A lone arginine, set in a run of phenylalanines and other nonpolar residues, was the landmark of this binding site. It belonged to our target, a DUF3846 domain-containing protein from Burkholderia pseudomallei, and across from it lay a helical minibinder of 92 residues.

The target sequence: MKVYLIDPYARTVSQGELAALNELDLLRSIYALLKCETIEAVRPLNSGVDIMYVDEDGLVGEQQAFFFCRLFPQVIAGRALWIGTTPDGGNCSPEMTLEYVRDHVVWNPSFDPLR

The starting binder: SREKAYEILKKLASAPRKDQLKVFEENLEEIEEMREEGMAEEEFDFLVSFYLNQAVFSDDEEELERAREHAVRLYGSEEKADEIVEEYLELR

Folding the sequences together gives this model.
Amino acid sequence: MKVYLIDPYARTVSQGELAALNELDLLRSIYALLKCETIEAVRPLNSGVDIMYVDEDGLVGEQQAFFFCRLFPQVIAGRALWIGTTPDGGNCSPEMTLEYVRDHVVWNPSFDPLR
Amino acid sequence: SREKAYEILKKLASAPRKDQLKVFEENLEEIEEMREEGMAEEEFDFLVSFYLNQAVFSDDEEELERAREHAVRLYGSEEKADEIVEEYLELR
Repeated sequence: MKVYLIDPYARTVSQGELAALNELDLLRSIYALLKCETIEAVRPLNSGVDIMYVDEDGLVGEQQAFFFCRLFPQVIAGRALWIGTTPDGGNCSPEMTLEYVRDHVVWNPSFDPLR
Repeated sequence: SREKAYEILKKLASAPRKDQLKVFEENLEEIEEMREEGMAEEEFDFLVSFYLNQAVFSDDEEELERAREHAVRLYGSEEKADEIVEEYLELR
């Protein structure tokens, strides 16, 4: 399935691919992409079936990069994964385009790898 | 300072959704002080843009107007605050 990785450390929204045989492998792949051990699902407005998985413990540890999505009313610490949902509670490719997601992400400038 | 901006972001990130406007508003004087002490314009813009995003997300017109007025105070410019609010309303 297609996914979008929102990386505030790199200031990028990039398309990736997940191919999981079962729910456990999918969850492990999400943890690996987000570089975290626990996730929380949040739902942006006007995004159809799409959600973001975020690091539930994003404030734990040293300095985190932040961003916000204009369609979601909370600042987010760390990486997020934009992904679609199915009616049975599973995951699928996003309904929205990569450009749609890029247009709504606002980066905190405090973590700029080029500075 | 950068450390002060980071601490405000941690407060916002950890606060319940319903308290986001309140948390920002309780720190207005500190945010003004940070700008006067030479806070990076981009960091200031991020904080105020997030605040206005929260206000646009509110269904309460009084909260949006109050947030707009605080942003005018913080920027010293009605034009900049209104531009951000109009952009974010259009995107929703």

Every structure and outcome here reflects how a structure prediction model saw the interface, and none was measured in a lab.

That arginine, target R70, formed a salt bridge with E87 in the binder's helix 5. The binder's helix 3 laid F46, F50, N53 and F57 along the target, while L9 and A13 in helix 1 met target F66 and L59. A script chose the edits, applying each step to the best design so far, which I'll call the parent.

## Step 1: F46L + E87A

The predicted effect of F46L + E87A was strongly negative. In the parent, binder F46 reached from helix 3 into a largely nonpolar patch of target F67, F68, V75 and V106 through P109, and E87 paired with target R70. The variant could not be placed on the target with confidence. It had given up both an aromatic ring and a charge, so this step alone could not divide the blame.

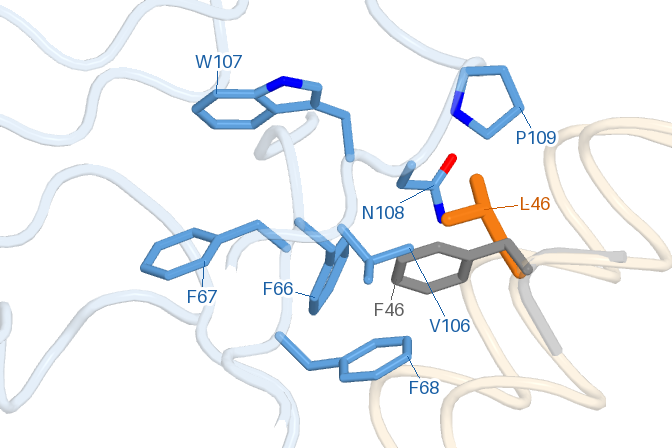
F46L is laid onto the parent's pose, with the old side chain gray, the new one orange, and target residues including F67, F68 and W107 blue. Throughout, dashed lines are the polar contacts of just the one model drawn; the text counts only contacts that most of the models share.

## Step 2: F46I

With F46I alone, computed binding went down sharply. Again no reliable pose emerged, even with E87 intact. Isoleucine is hydrophobic, but it is smaller than phenylalanine and branches close to the backbone, so it probably could not fill the space beside target F68 and W107.

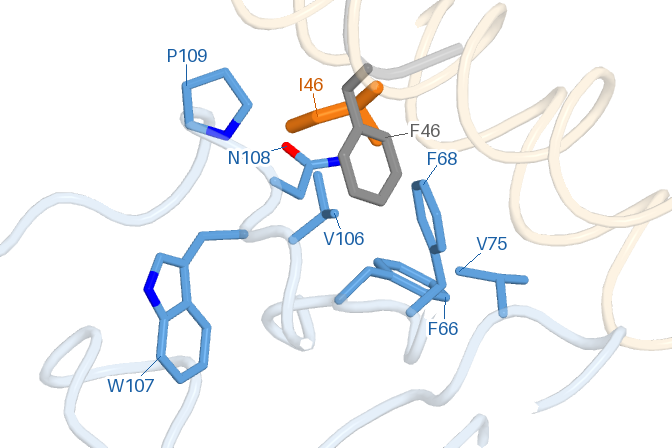
F46I is laid onto the parent's pose beside target F68, V75, V106 and W107.

## Step 3: F46N

F46N was predicted to bind far more weakly, and its position on the target was likewise uncertain. Asparagine offered a small polar amide where a broad ring had been buried. Together with the isoleucine result, this suggested that the patch needed a large, flat, nonpolar side chain. The starting design remained the parent.

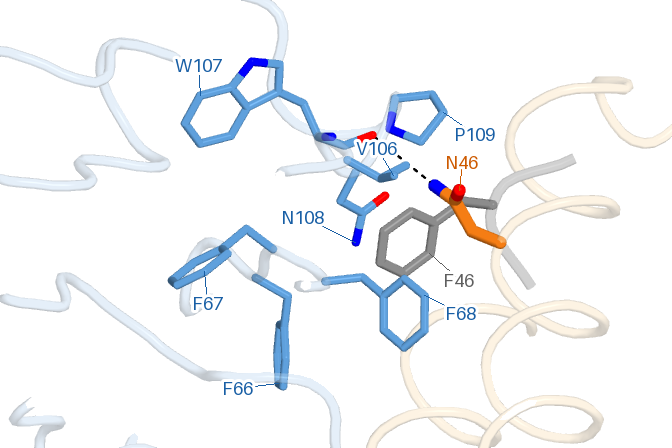
F46N is shown with target F67, F68, V106, W107 and P109.

## Step 4: R17V + E42D

R17V + E42D was predicted to bind better and became the new parent. In helix 2, valine kept the arginine's contact with target P73, and in helix 3, aspartate kept the glutamate's contact with target P109. Binder A13 also picked up target F66. Shorter side chains may have let the binder settle more comfortably against those prolines, but neither edit was tested alone.

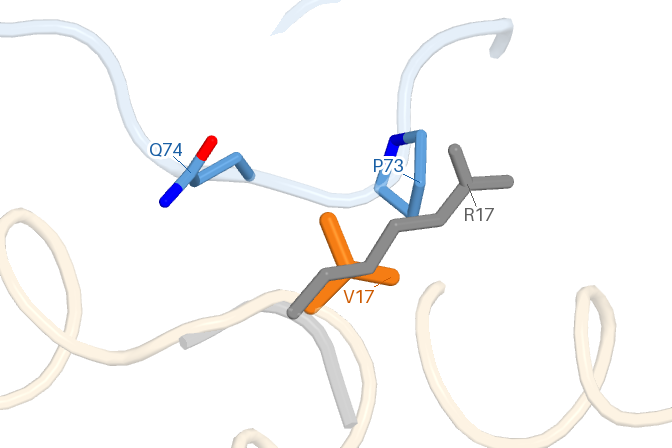
R17V is shown beside target P73 and Q74.

## Step 5: R2I

R2I left computed binding about the same and was not kept. Binder R2, in the N-terminal loop, had only grazed target S110, and isoleucine found no lasting partner. The contact between binder A13 and target F66 also disappeared, at no evident cost. Position 2 seemed to contribute little in this parent.

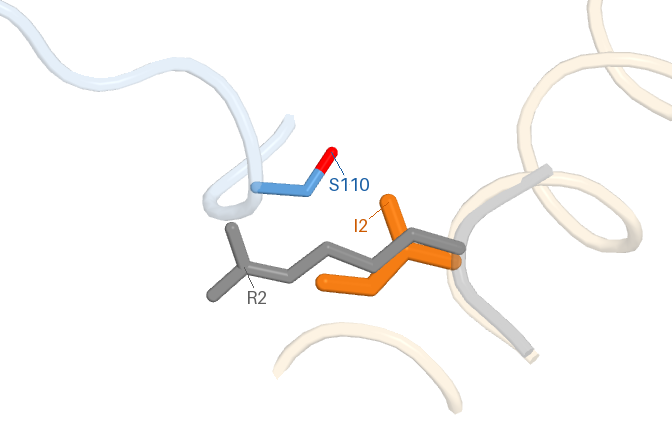
R2I is shown with target S110.

## Step 6: L9R + F46L

By the score, L9R + F46L was far inferior to the parent. Binder L9 had rested against target F66, and F46 had filled the neighbouring patch, but the variant had no dependable pose to inspect. A charged arginine may have been a poor substitute for leucine, though the earlier results at position 46 suggested that losing the ring could have been enough.

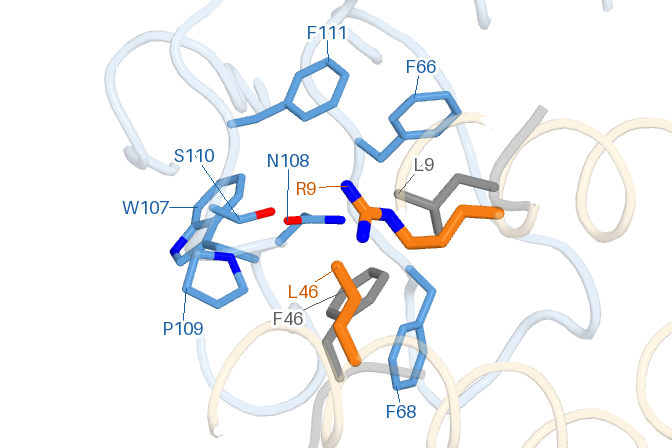
L9R + F46L is laid onto the parent's pose near target F66, F68, W107 and F111.

## Step 7: L9I + A13M + A15T

Computed binding fell steeply with L9I + A13M + A15T. In helix 1, I9 lost target F66 and only brushed N108. M13 kept target L59 and F66 and reached V75 and A77, but the backbone hydrogen bonds from binder positions 13 and 15 to target Q74 were gone. Binder F46 also lost target F67. My inference is that extra bulk shifted the helix, so that one residue gained contacts while the overall fit suffered.

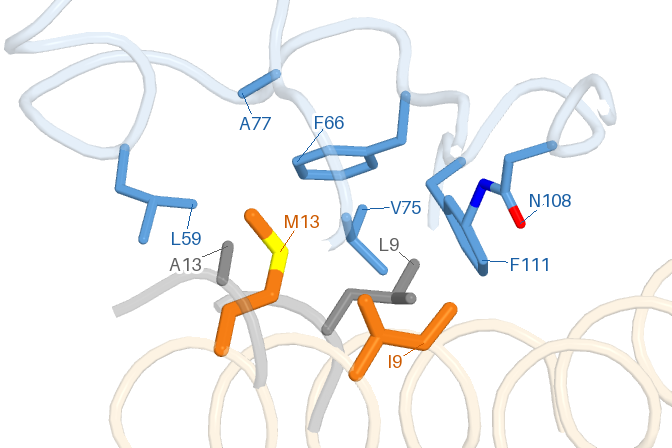
A13M and L9I are shown with target L59, F66, V75, A77 and N108.

## Step 8: L12F + E87I + L91H

L12F + E87I + L91H was predicted to bind worse. In helix 1, F12 gained a contact with target V75, and elsewhere binder D42 formed a salt bridge with target R115. In helix 5, however, I87 could not pair with target R70, and H91 kept R70 but lost target H104. Binder A13 also let go of target F66. The losses around the arginine plausibly outweighed the gains, although no edit was isolated.

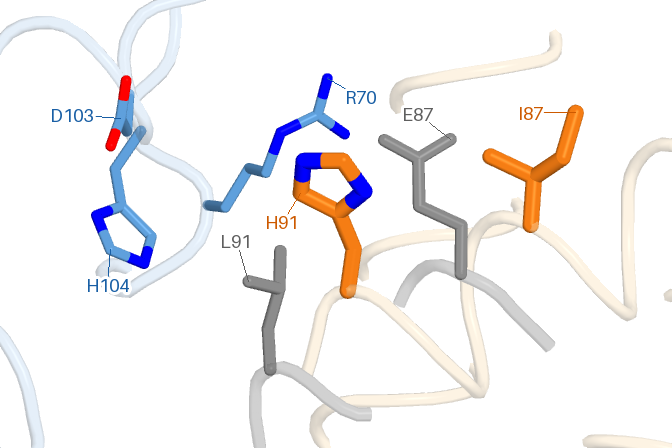
L91H and E87I are shown with target R70, D103 and H104.

## Step 9: L9H + A13L + A15G

For L9H + A13L + A15G, the predicted effect was heavily negative. Position 9 traded target F66 for F111, while L13 added target V75. The backbone hydrogen bonds to target Q74 vanished, binder V17 lost target P73, and binder F46 lost target F67. This echoed step 7 with different side chains, suggesting that the original leucine and alanines worked as a set to hold this stretch of backbone close to the target.

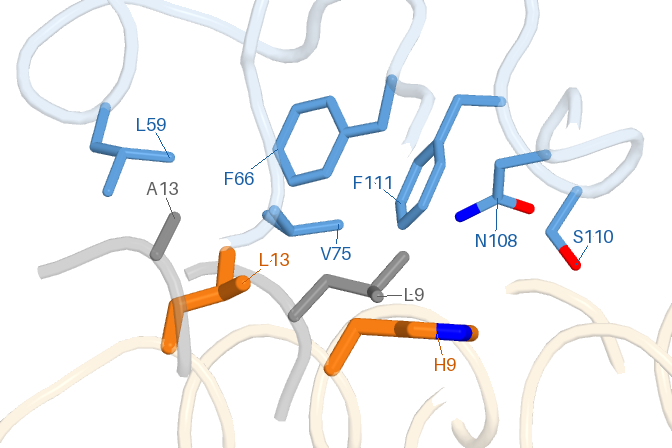
A13L and L9H are shown with target L59, F66, V75 and F111.

## Step 10: E43K + N53Q

E43K + N53Q was predicted to bind much more weakly. Both edits lay in helix 3. K43 kept target P109 and added a hydrogen bond to the backbone of S110. Q53 stayed against target F68 and R70 and bonded to the backbone of C69, R70 and F72. Binder A13 gained target V75, while binder F57 lost target F72. These contacts did not explain so large a drop, a reminder that added hydrogen bonds need not improve a design.

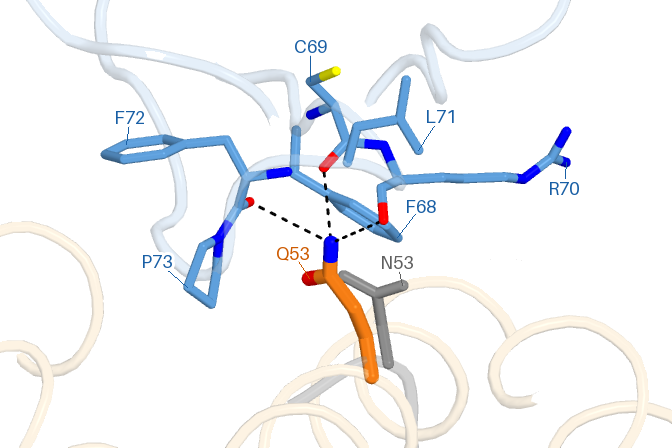
N53Q is shown with target F68, C69, R70 and F72.

## Step 11: L12S + A13E + E87I

L12S + A13E + E87I sent computed binding far down. S12 lost the leucine's faint touch on target Q74. E13 kept target L59 but gave up F66 and the backbone hydrogen bond to Q74. Target R70 lost both its salt bridge with position 87 and its contact with binder N53. Placing a carboxylate beside nonpolar residues, while removing one from beside an arginine, may have hurt at both sites.

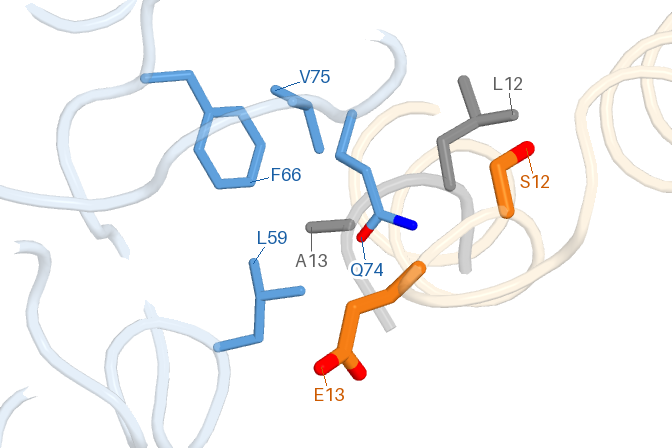
A13E and L12S are shown with target L59, F66, Q74 and V75.

## Step 12: Y6P + K10R + F57W

The predicted effect of Y6P + K10R + F57W was positive, and all three edits were carried forward. P6 gave up the tyrosine's contact with target F66, but nearby, binder S1 gained target D112 and R115, and binder R2 gained target F111. Where K10 had hardly reached the target, R10 hydrogen-bonded to the backbone of L59 and G61.

In helix 3, W57 kept target L45 and L71, lost F72 and P73, and bonded to the backbone of R70. Tryptophan, unlike phenylalanine, has a hydrogen-bond donor in its ring. Any of these changes could have helped, so the credit belonged to the group.

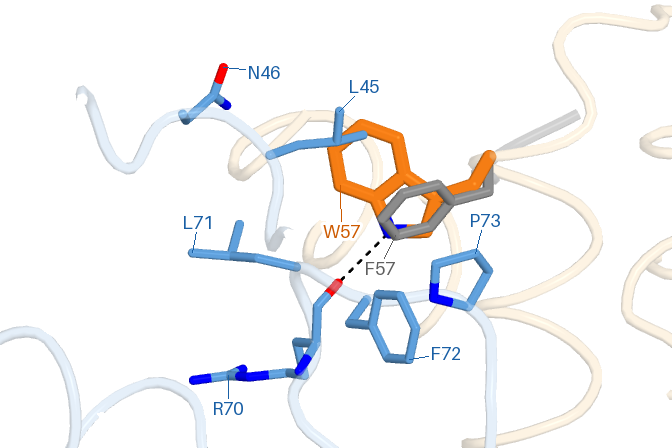
F57W is shown with target L45, R70, L71, F72 and P73.

## Step 13: E43Y + F46E

Against the new parent, E43Y + F46E was predicted to bind far worse. Binder E43 had hydrogen-bonded to target N108 and leaned on P109, with F46 in its usual patch. The variant yielded no trustworthy pose. Burying a charge in place of that ring would probably be costly, and the tyrosine's share could not be separated.

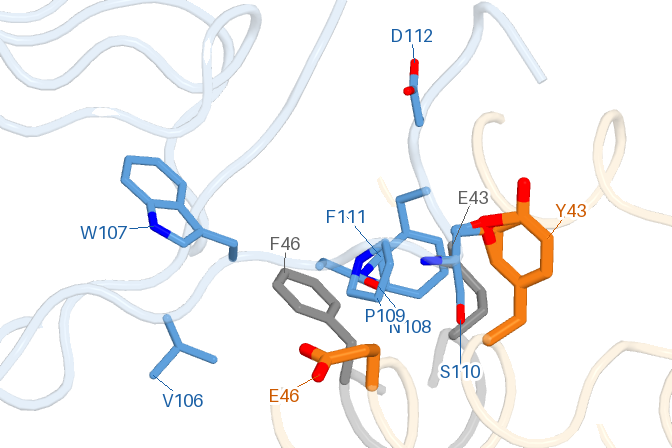
F46E and E43Y are shown with target W107, N108, P109 and S110.

## Step 14: Q54A

Q54A was predicted to bind more tightly, so it became the parent. The glutamine in helix 3 had lain against target P73, which alanine scarcely reached. Yet binder R10 gained packing against target L59, L12 against V75, and V17 against F72, while binder S1 and E3 lost contacts near the target's C-terminus. Trimming a polar side chain may have let the neighbouring helices sit more snugly on the nonpolar surface.

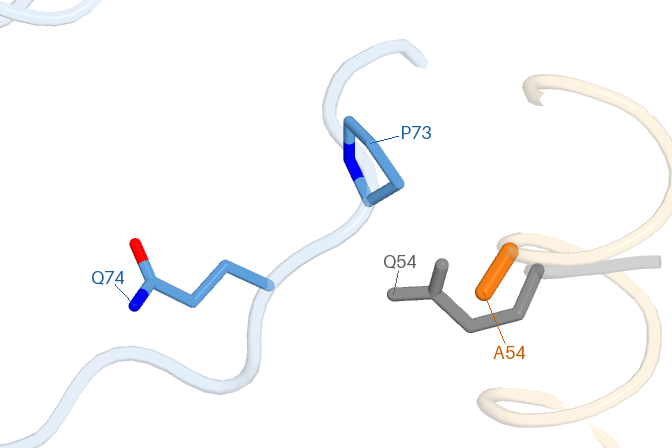
Q54A is shown beside target P73 and Q74.

## Step 15: P16A + F46L + Y88F

P16A + F46L + Y88F proved greatly inferior by the score, and no pose could be assigned with confidence. In the parent, the binder's loop residue P16 had skimmed target Q74, and Y88 had lain against target R70. Neither edit could be judged separately, because every variant lacking F46 had met the same fate, making the missing ring the likeliest cause.

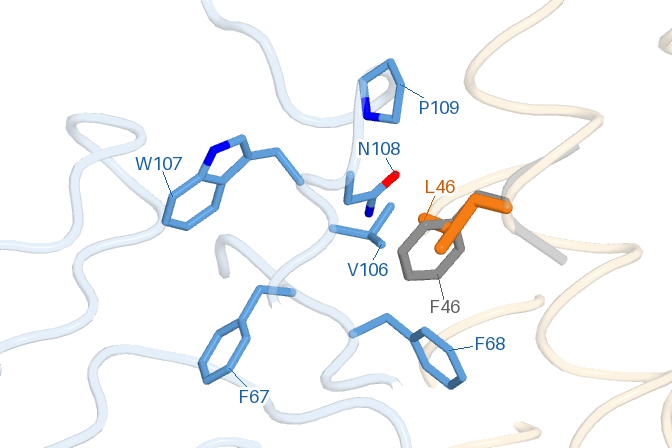
F46L is shown among target F67, F68, V106, W107 and P109.

## Step 16: R10M + S14L + W57F

With R10M + S14L + W57F, computed binding dropped a long way. M10 still touched target L59 and Q64 but lost the arginine's hydrogen bond to Q64. L14 pressed against target L59, and binder A13 lost target F66 and V75. F57 kept the tryptophan's partners and added target F72, while binder V17 and R92 gained target P73 and N46. A disturbed helix 1 was a plausible cause, but undoing the tryptophan might also have mattered.

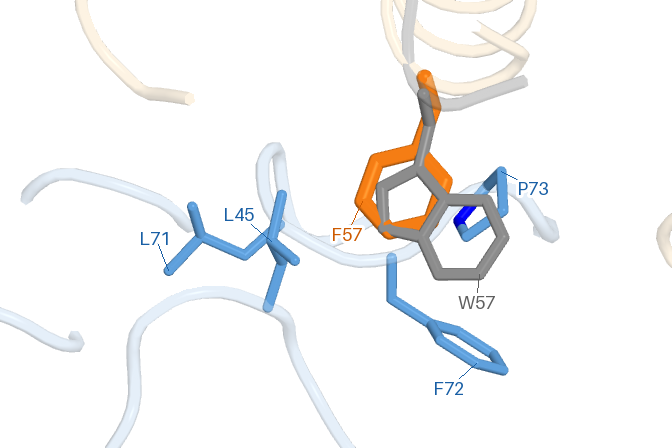
W57F is shown with target L45, L71, F72 and P73.

## Step 17: A15H + N53E

A15H + N53E had a large negative predicted effect. H15 kept the backbone hydrogen bond to target Q74, and E53 still met target F68 and R70. Binder R10 gained a hydrogen bond to the backbone of target L59 and V17 gained target P73, while binder L91 lost its bond to target N46. The contacts left the drop largely unexplained. A charge against F68 may have been costly even with R70 nearby, or histidine may have crowded the loop.

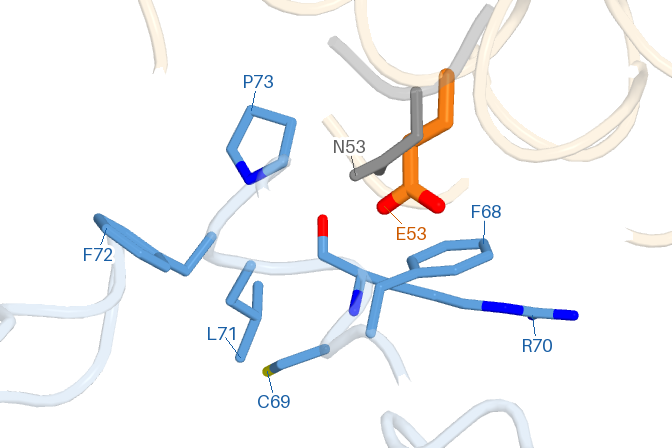
N53E is shown with target F68, C69, R70 and F72.

## The resulting design

The best design overall came from step 14. It carried Y6P + K10R + R17V + E42D + Q54A + F57W, had a confidently modelled interface, and was predicted to bind far better than the start.

Its sequence: SREKAPEILRKLASAPVKDQLKVFEENLEEIEEMREEGMAEDEFDFLVSFYLNAAVWSDDEEELERAREHAVRLYGSEEKADEIVEEYLELR

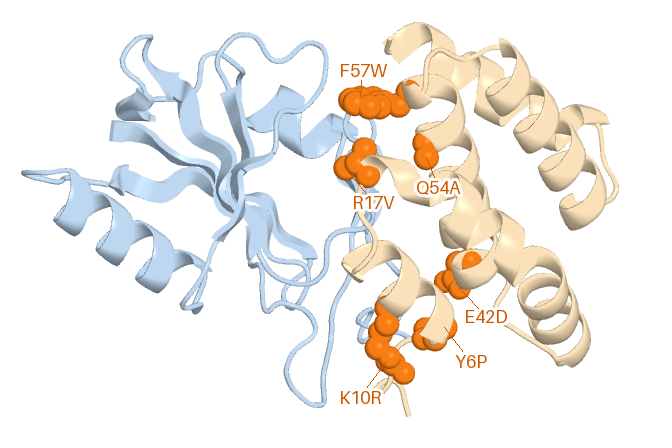
The whole final complex is shown with the target pale blue, the binder pale orange, and side chains that differ from the start as orange spheres.

So what did this target want from a binder? Above all, the predictions favored phenylalanine at binder position 46, against target F67, F68 and V106 through P109. Further along helix 3, the unedited F50 covered target F68 and P73 through V75. The favored design also had a short, neutral asparagine at 53, a small alanine at 54 and tryptophan at 57. Of the retained edits, only Q54A showed its benefit alone.

In and just after helix 1, the predictions favored leucine at 9 against target F66, a hydrogen-bonding arginine at 10, and alanines at 13 and 15 that left the backbone near target Q74. Around target R70, they favored an acidic E87, with Y88 and L91 supplying the packing. These preferences came from grouped edits and were less certain.

The clearest thing to avoid was replacing F46 with an aliphatic, polar or charged residue. The predictions also went against combinations that enlarged A13, lengthened or charged N53, or took the salt bridge away from the target arginine where we began.